Engineer: The target is a bacterial sulfurtransferase: MKCVDPCIINSVTLGNKTYLVNDKNYLKNFHDWDERIRDWLASAEQVELSPEHIHIIELLRRLYSQNSKHPVLRMITADMTGRFGAEKGTVKYFHSLFPGGIHQAFLVAGLPMQDSCC

The starting design is an 87-residue minibinder: SLLSKKEKIKIAEDFYDTVDNNVKLSDEKRRELQSLFLRLLTAIEKNKDYDKDMEEIFYFIYDNAPEFFKNEEHKRKFRRFRSLYFQ

Predicted structure:
């Protein structure tokens, strides 16, 4: 059931580089990700990036690169505790940064969509 | 504006129905889902802090049914449910 429809690929051109995204706006090629597409994705998600957002996005990319798995929320909050302190290392604080939840953070970080054909 | 107890319960019940109707779970996991929501509803009913009860529901969905979030209607329902944190 999950992949019965044709994959839809759109292109986004920023400066001289063209990025491919699927119909849910997930970046098709993990390694094409850079600051330009990061900022475009965040804007599309109505997330204003702060240094704390950027730290989490970079963490997500590092963990995915190392493990070939989408990170779990507990790994994220544990890192937030170490970097931002215990007051900010919480699920509630994470959701204040990414109101759309962990999948919104994955999208902005350019991780592949879970359970996607594309 | 702040939500009444009745409104909070309705939001939590609506989200439970959305999850229950749209995920595939073993009988054991479905019973766990029911138990988590009953704990949340009880905490709301008794005017107790329910943040931890909500967090366990978030962990449950992320761990057992991440595909739930592929659907835009489900994302909207999730955002509505999550707003209870900020009450």
């Amino acid at each position: 059931m999950k992949c019965v429809d044709p994959c839809i690929i759109n292109s986004v051109t920023l400066g001289n580089k063209t990025y491919l995204v699927n119909d849910k706006n997930y970046l098709k090629n993990f390694h094409d990700w850079d600051e330009r597409i990061r900022d475009w994705l965040a804007s599309a998600e109505q997330v204003e990036l702060s240094p704390e957002h950027i730290h989490i996005i970079e963490l997500l990319r590092r963990l995915y690169s190392q493990n070939s798995k989408h990170p779990v929320l507990r790994m994220i909050t544990a890192d937030m505790t170490g970097r931002f302190g215990a007051e900010k290392g919480t699920v509630k604080y994470f959701h204040s940064l990414f109101p759309g939840g962990i999948h919104q953070a994955f999208l902005v970080a350019g991780l592949p969509m879970q359970d996607s054909c594309c | 504006s702040l939500l009444s107890k009745k409104e909070k319960i309705k939001i939590a019940e609506d989200f439970y129905d959305t999850v229950d109707n749209n995920v595939k779970l073993s009988d054991e996991k479905r019973r766990e889902l029911q138990s988590l929501f009953l704990r949340l509803l009880t905490a709301i009913e008794k005017n107790k802090d329910y943040d931890k009860d909500m967090e366990e529901i978030f962990y449950f969905i992320y761990d057992n049914a991440p595909e739930f979030f592929k659907n835009e209607e489900h994302k909207r329902k999730f955002r509505r449910f999550r707003s209870l944190y900020f009450q």

How does it sit?

Analyst: The structures and binding effects here are computed estimates that await experimental confirmation. On binder helix 3, D51 and D63 form salt bridges with target K92 and R74, while E55, F58, Y59 and Y62 cover target L73, R74, V91, H95 and I102. F69 on helix 4 meets target H103. On helix 5, F78, R82, Y85 and F86 line target K92, H95 and the P99–G101 loop.

Engineer: Binder Y62 rests against target L73 and I102 and hydrogen-bonds to the latter's backbone. Is the Y62M variant a weaker or stronger partner?

Analyst: Weaker, by prediction, with no reliable pose. Methionine lacks both ring and hydroxyl, and either may matter.

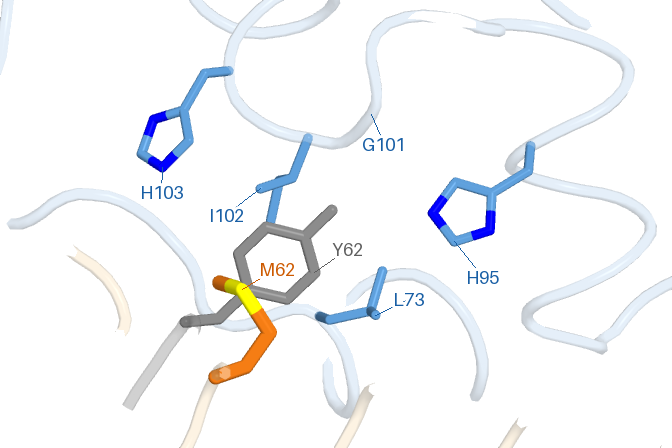
Y62M beside target L73, H95 and I102, with the old side chain gray, the new one orange and target residues blue. These views use one predicted model apiece and draw its polar contacts as dashes; only those that persist from model to model count as bonds in the text.

Engineer: Binder F86 touches target K92. Is binding preserved, improved or reduced following F86Y?

Analyst: Predicted binding is reduced, and the placement is uncertain. The added hydroxyl may be costly to bury.

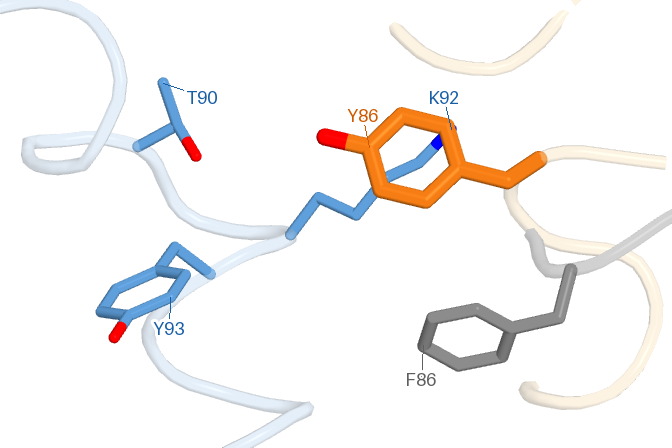
F86Y laid onto the earlier pose, near target T90, K92 and Y93.

Engineer: Binder F69 leans on target H103. Does F69Y hurt or help?

Analyst: It is expected to hurt binding. No dependable pose shows why.

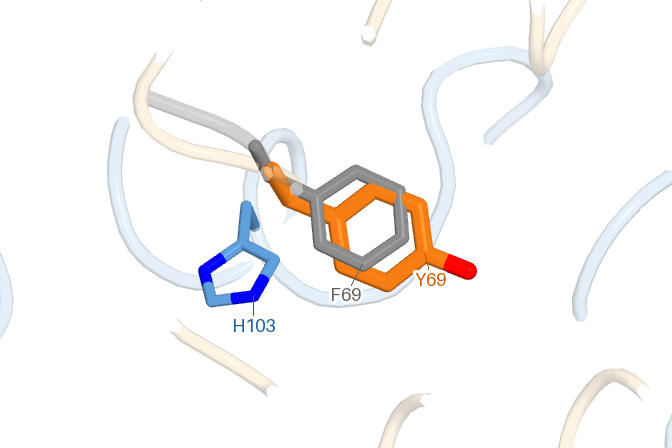
F69Y beside target H103.

Engineer: Binder E55 touches target V91, and Y62 meets target L73 and I102. Does E55W with Y62L favour or disfavour binding?

Analyst: The pair disfavours modelled binding and leaves the pose unresolved. Leucine cannot make tyrosine's hydrogen bond, but either substitution could be responsible.

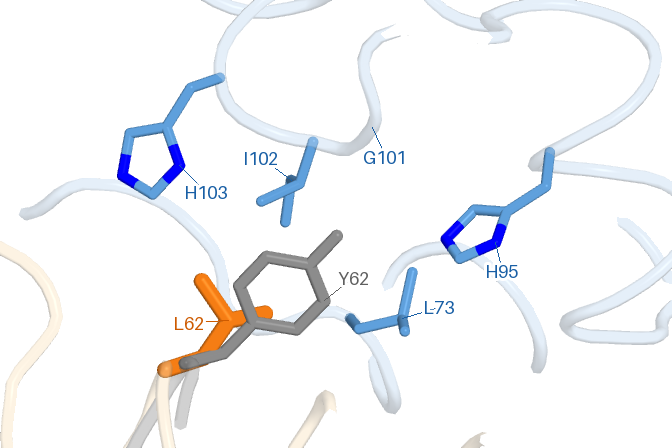
Y62L laid onto the earlier pose, near target L73, H95 and I102.

Engineer: Binder Y85 lies against target K92 and hydrogen-bonds to it through its own backbone. Is binding preserved in Y85S?

Analyst: No, it is predicted to fall, with no clear placement. Serine keeps the backbone but may offer too little packing here.

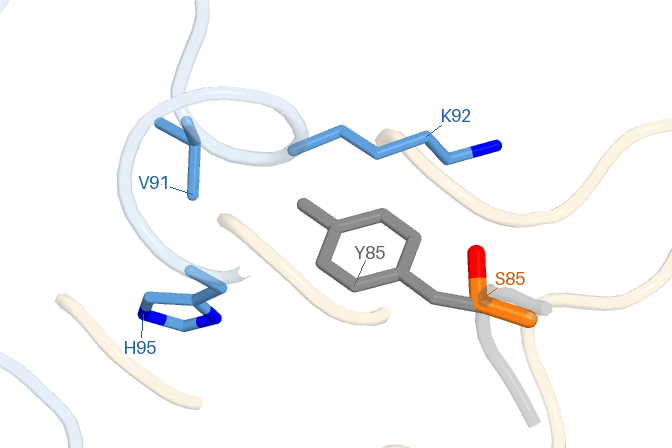
Y85S laid onto the earlier pose, near target V91, K92 and H95.

Engineer: Binder D63 pairs with target R74. Is D63Y a weaker or stronger partner?

Analyst: Weaker, the predictions suggest. The pose is uncertain, but losing the charge opposite arginine is a plausible cause.

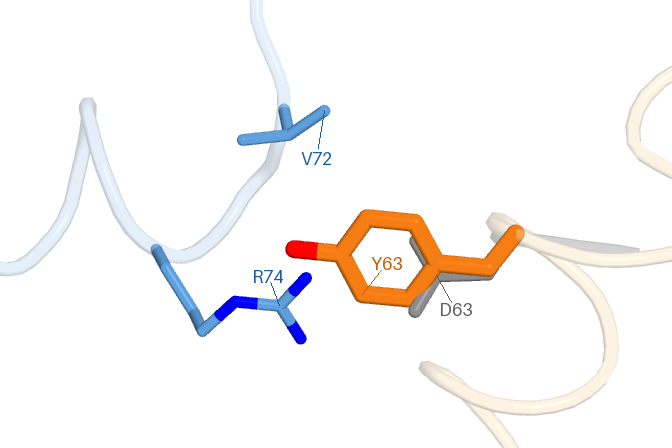
D63Y laid onto the earlier pose, near target V72 and R74.

Engineer: Back at binder E55, against target V91, is binding preserved, improved or reduced by E55W alone?

Analyst: Reduced in the model, without a settled pose. Tryptophan could suit valine chemically, but may be too bulky here.

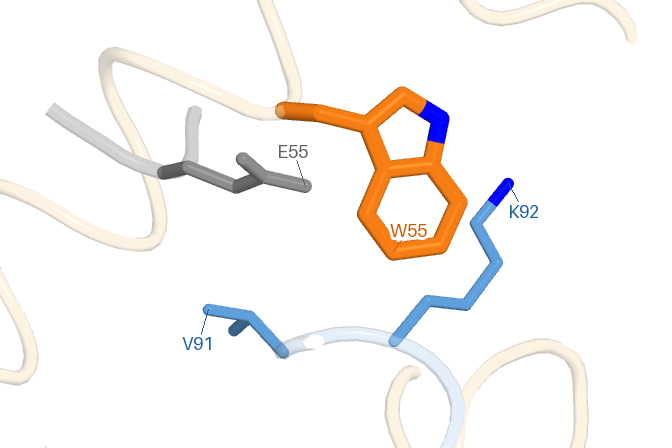
E55W laid onto the earlier pose, near target V91 and K92.

Engineer: Binder D51 pairs with target K92, while K70 on helix 4 only grazes target Q114 and D115. Does D51N with K70M hurt or help?

Analyst: It hurts predicted binding, and no trustworthy pose emerges. Asparagine gives up the salt bridge's charge, though the two effects cannot be separated.

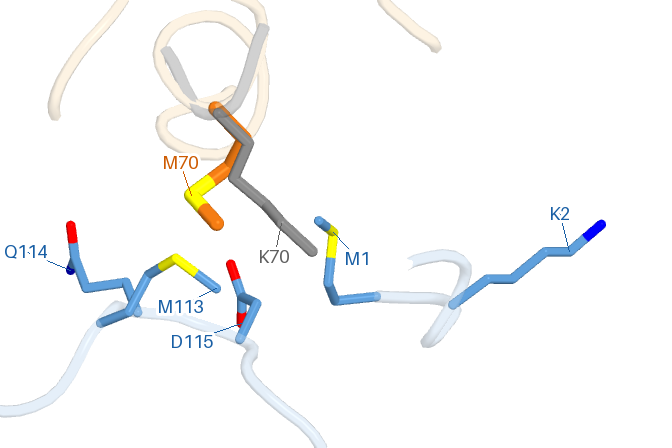
K70M near target M113, Q114 and D115.

Engineer: Binder M54 on helix 3 has no lasting target contact. R82 touches target H95 and P99 and hydrogen-bonds to the H95 backbone. Does M54I with R82I favour or disfavour binding?

Analyst: It disfavours computed binding, with the placement in doubt. Two beta-branched residues might strain the helices, but neither is tested alone.

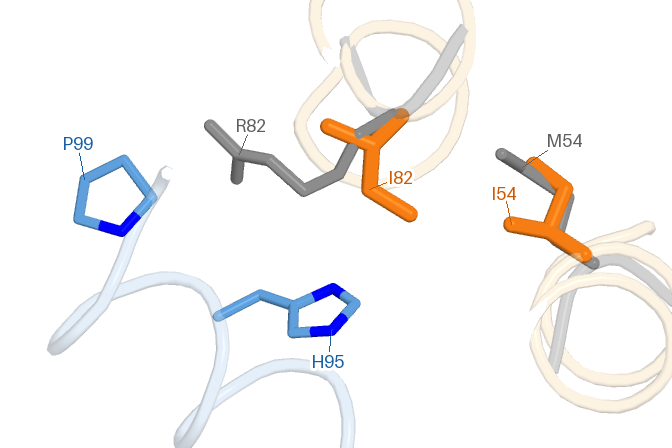
R82I and M54I laid onto the earlier pose, with target H95 and P99.

Engineer: Binder F78 covers target H95, G100 and G101. Is binding preserved in F78Y?

Analyst: No, it is expected to drop. A hydroxyl may fit poorly against this loop, though there is no reliable pose to check.

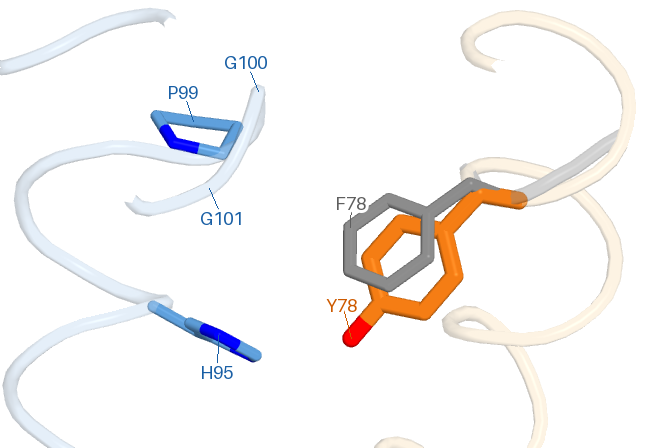
F78Y laid onto the earlier pose, near target H95 and P99–G101.

Engineer: Binder Y59 touches target L73, R74 and V91, and Y85 meets target K92. Does Y59F with Y85D make a weaker or stronger partner?

Analyst: Weaker, as modelled, although aspartate could attract the lysine. With two substitutions and an uncertain pose, the cause stays open.

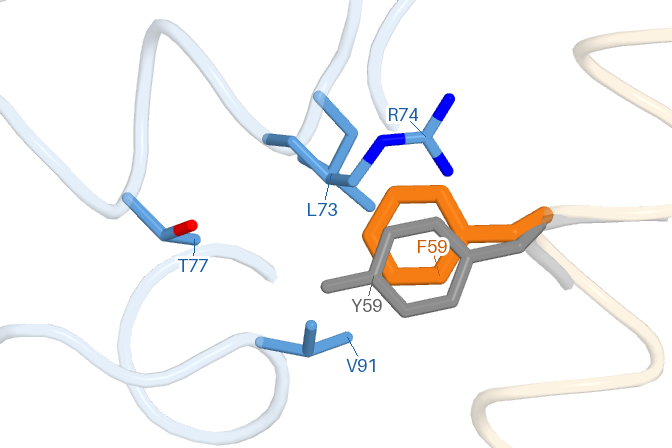
Y59F laid onto the earlier pose, near target L73, R74, T77 and V91.

Engineer: Again at binder Y85, against target K92, is binding preserved, improved or reduced following Y85L?

Analyst: Predicted binding is greatly improved, making this the best design so far. Leucine keeps the packing and backbone hydrogen bond with target K92. Binder K70, R79 and F86 gain contacts with target D115, P99 and S96, respectively. Replacing the large ring may let helix 5 settle better, though serine shows that being smaller is not enough.

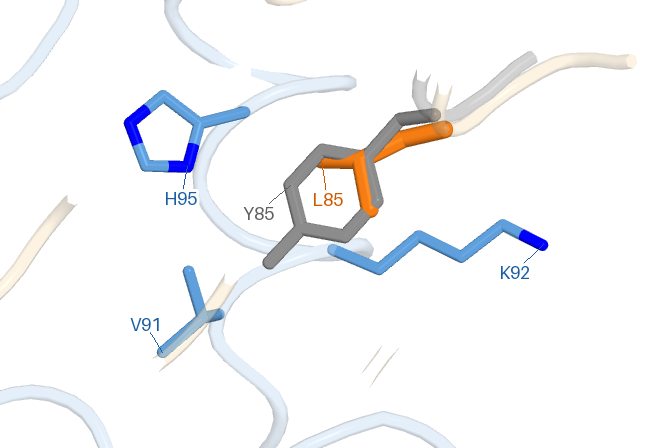
Y85L beside target V91, K92 and H95.

Engineer: With L85 carried forward, consider N47G with R82V. Binder N47 is in a loop without steady target contact, and R82 meets target H95 and P99. Does the pair hurt or help?

Analyst: It helps predicted binding, and both are kept. G47 makes no steady contact either. V82 still touches target H95 but gives up the hydrogen bond and target P99.

Binder R79 gains a hydrogen bond to the target E45 backbone, and D51 and F86 gain packing against target K92 and H95, respectively. Binder K70 loses its packing against target D115. The shorter valine may let its neighbours approach, but glycine could also contribute.

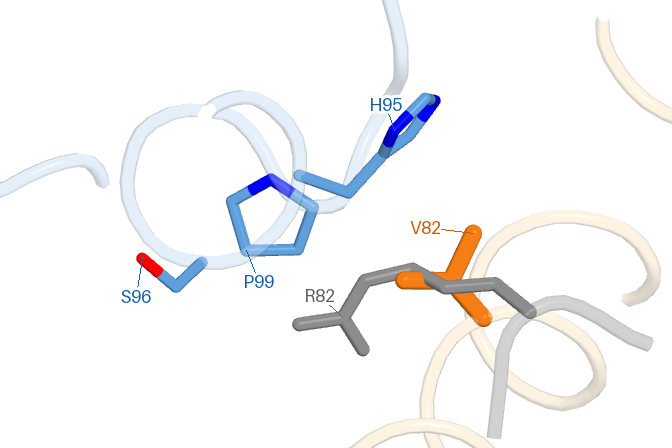
R82V beside target H95, S96 and P99.

Engineer: Binder E67 on helix 4 has no consistent target contact. Does E67S favour or disfavour binding?

Analyst: It favours computed binding and joins the best design so far. Serine has no consistent contact either, so contacts do not explain the gain. Less repulsion from nearby target D115 is one possibility.

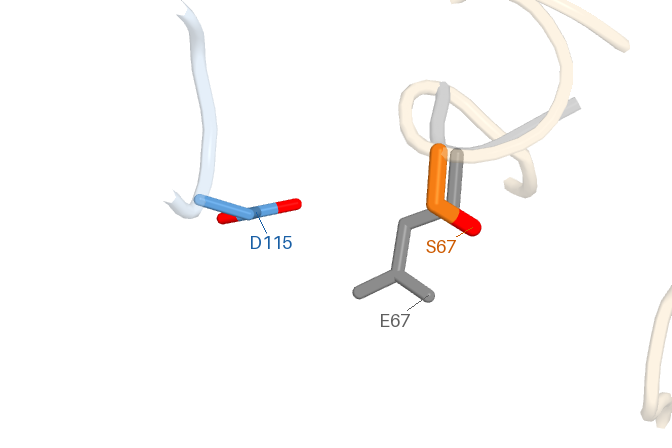
E67S near target D115.

Engineer: Binder F78 still lies on target H95, G100 and G101. Is binding preserved in F78W?

Analyst: Yes, essentially preserved in the prediction. Tryptophan keeps the glycine contacts and hydrogen-bonds to the backbone of target P99 and G100, but loses target H95. These changes may cancel, and F78 stays.

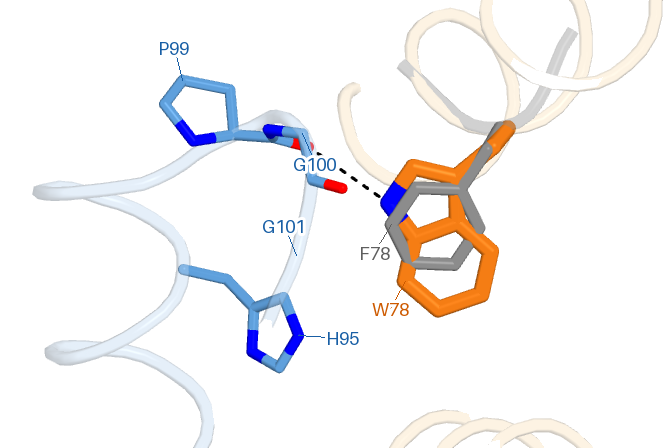
F78W beside target H95 and P99–G101.

Engineer: Binder L3 sits in a loop away from the target. Is L3F a weaker or stronger partner?

Analyst: Apparently neither, as modelled. Phenylalanine also stays out of contact, which probably explains it. L3 is retained.

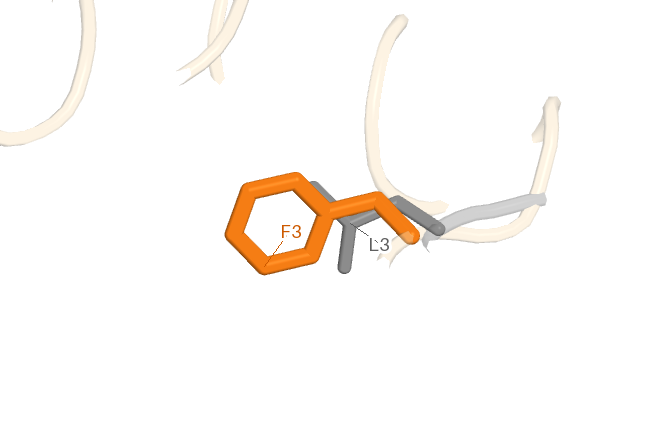
L3F, with no target residue close enough to draw.

Engineer: Binder F69 touches target H103, and L85 meets target K92. Is binding preserved, improved or reduced following F69Q with L85D?

Analyst: Predicted binding is preserved, and the pair is not adopted. Both new residues keep those contacts. Binder Y59 and the P66 backbone gain hydrogen bonds to target T77 and H103, respectively, and R79 reaches target G100. Binder D51 loses packing against target K92, as does Y62 against target G101 and H103. Gains and losses may balance, so position 85 need not be hydrophobic in this setting.

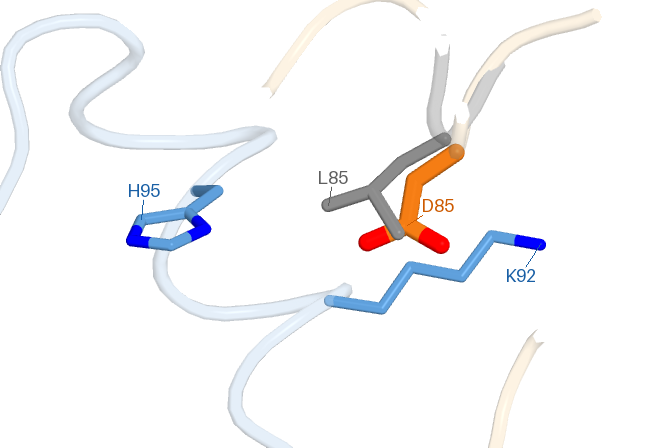
L85D beside target K92 and H95.

Engineer: Binder F86 now touches target K92, H95 and S96. Does F86Y hurt or help in this design?

Analyst: It hurts predicted binding badly. Tyrosine hydrogen-bonds to the backbone of target H95 and S96 but keeps packing only against S96, and binder L85 loses its hydrogen bond to target K92. Satisfying the hydroxyl probably shifts this helix end.

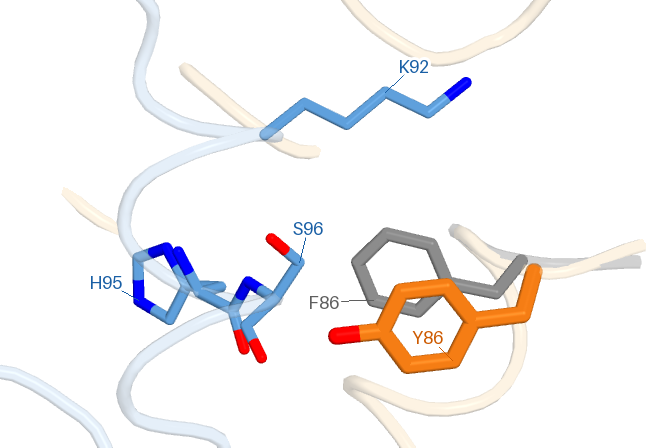
F86Y beside target K92, H95 and S96.

Engineer: Binder R79 on helix 5 hydrogen-bonds to the target E45 backbone and rests on target P99. Does R79H favour or disfavour binding?

Analyst: It strongly disfavours modelled binding. Histidine still touches target P99, but the hydrogen bond goes, along with binder K75's salt bridge to target E45. New contacts from binder K70 to target D115 and from L85 to target H95 do not compensate. Arginine's reach and charge likely secure this edge.

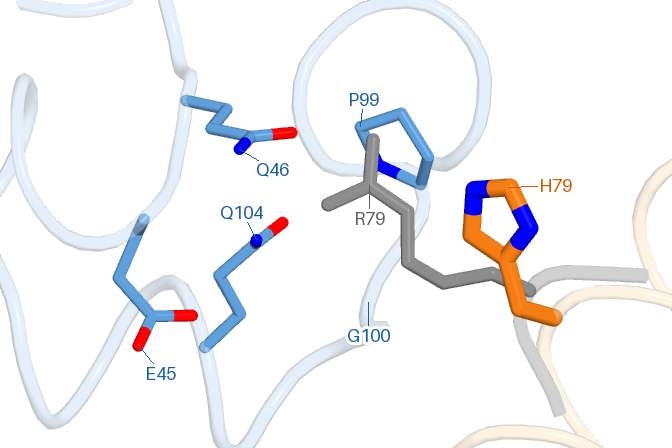
R79H near target E45, Q46, P99 and G100.

Engineer: Which design is best overall?

Analyst: The one carrying N47G, E67S, R82V and Y85L, which has a confidently modelled interface and is predicted to bind far better than the start: SLLSKKEKIKIAEDFYDTVDNNVKLSDEKRRELQSLFLRLLTAIEKGKDYDKDMEEIFYFIYDNAPSFFKNEEHKRKFRRFVSLLFQ

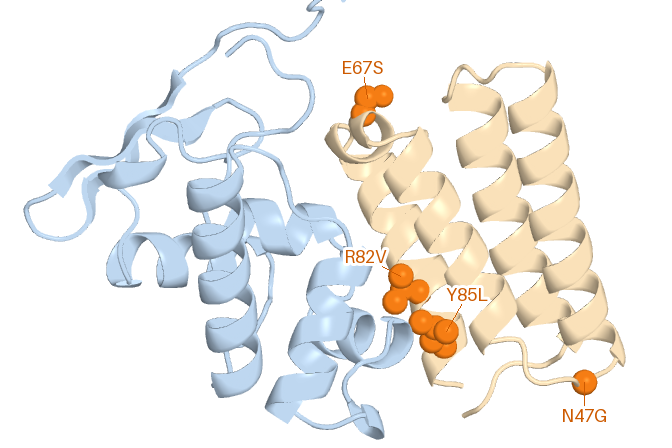
The final complex, with the target pale blue, the binder pale orange and side chains that differ from the start as orange spheres.

Engineer: What does this target want from a binder?

Analyst: The predictions favour an aromatic core, with binder F58, Y59, Y62 and F78 covering target L73, V91, H95 and G100–H103. Tryptophan is tolerated at 78. They also favour phenylalanine at 86 against target K92, H95 and S96, long positive side chains at 75 and 79 facing target E45, and an acid at 51 opposite target K92, though 51, 58, 59 and 75 are never varied alone.

Leucine in place of tyrosine at 85 gives the clearest single gain. Serine is favoured at 67, and valine at 82 together with glycine at 47.

The predictions argue most strongly against tyrosine at 86 and histidine at 79. In the starting design, they also disfavour an added hydroxyl at 69 or 78, methionine at 62, serine at 85, and bulky aromatics replacing the acids at 55 and 63.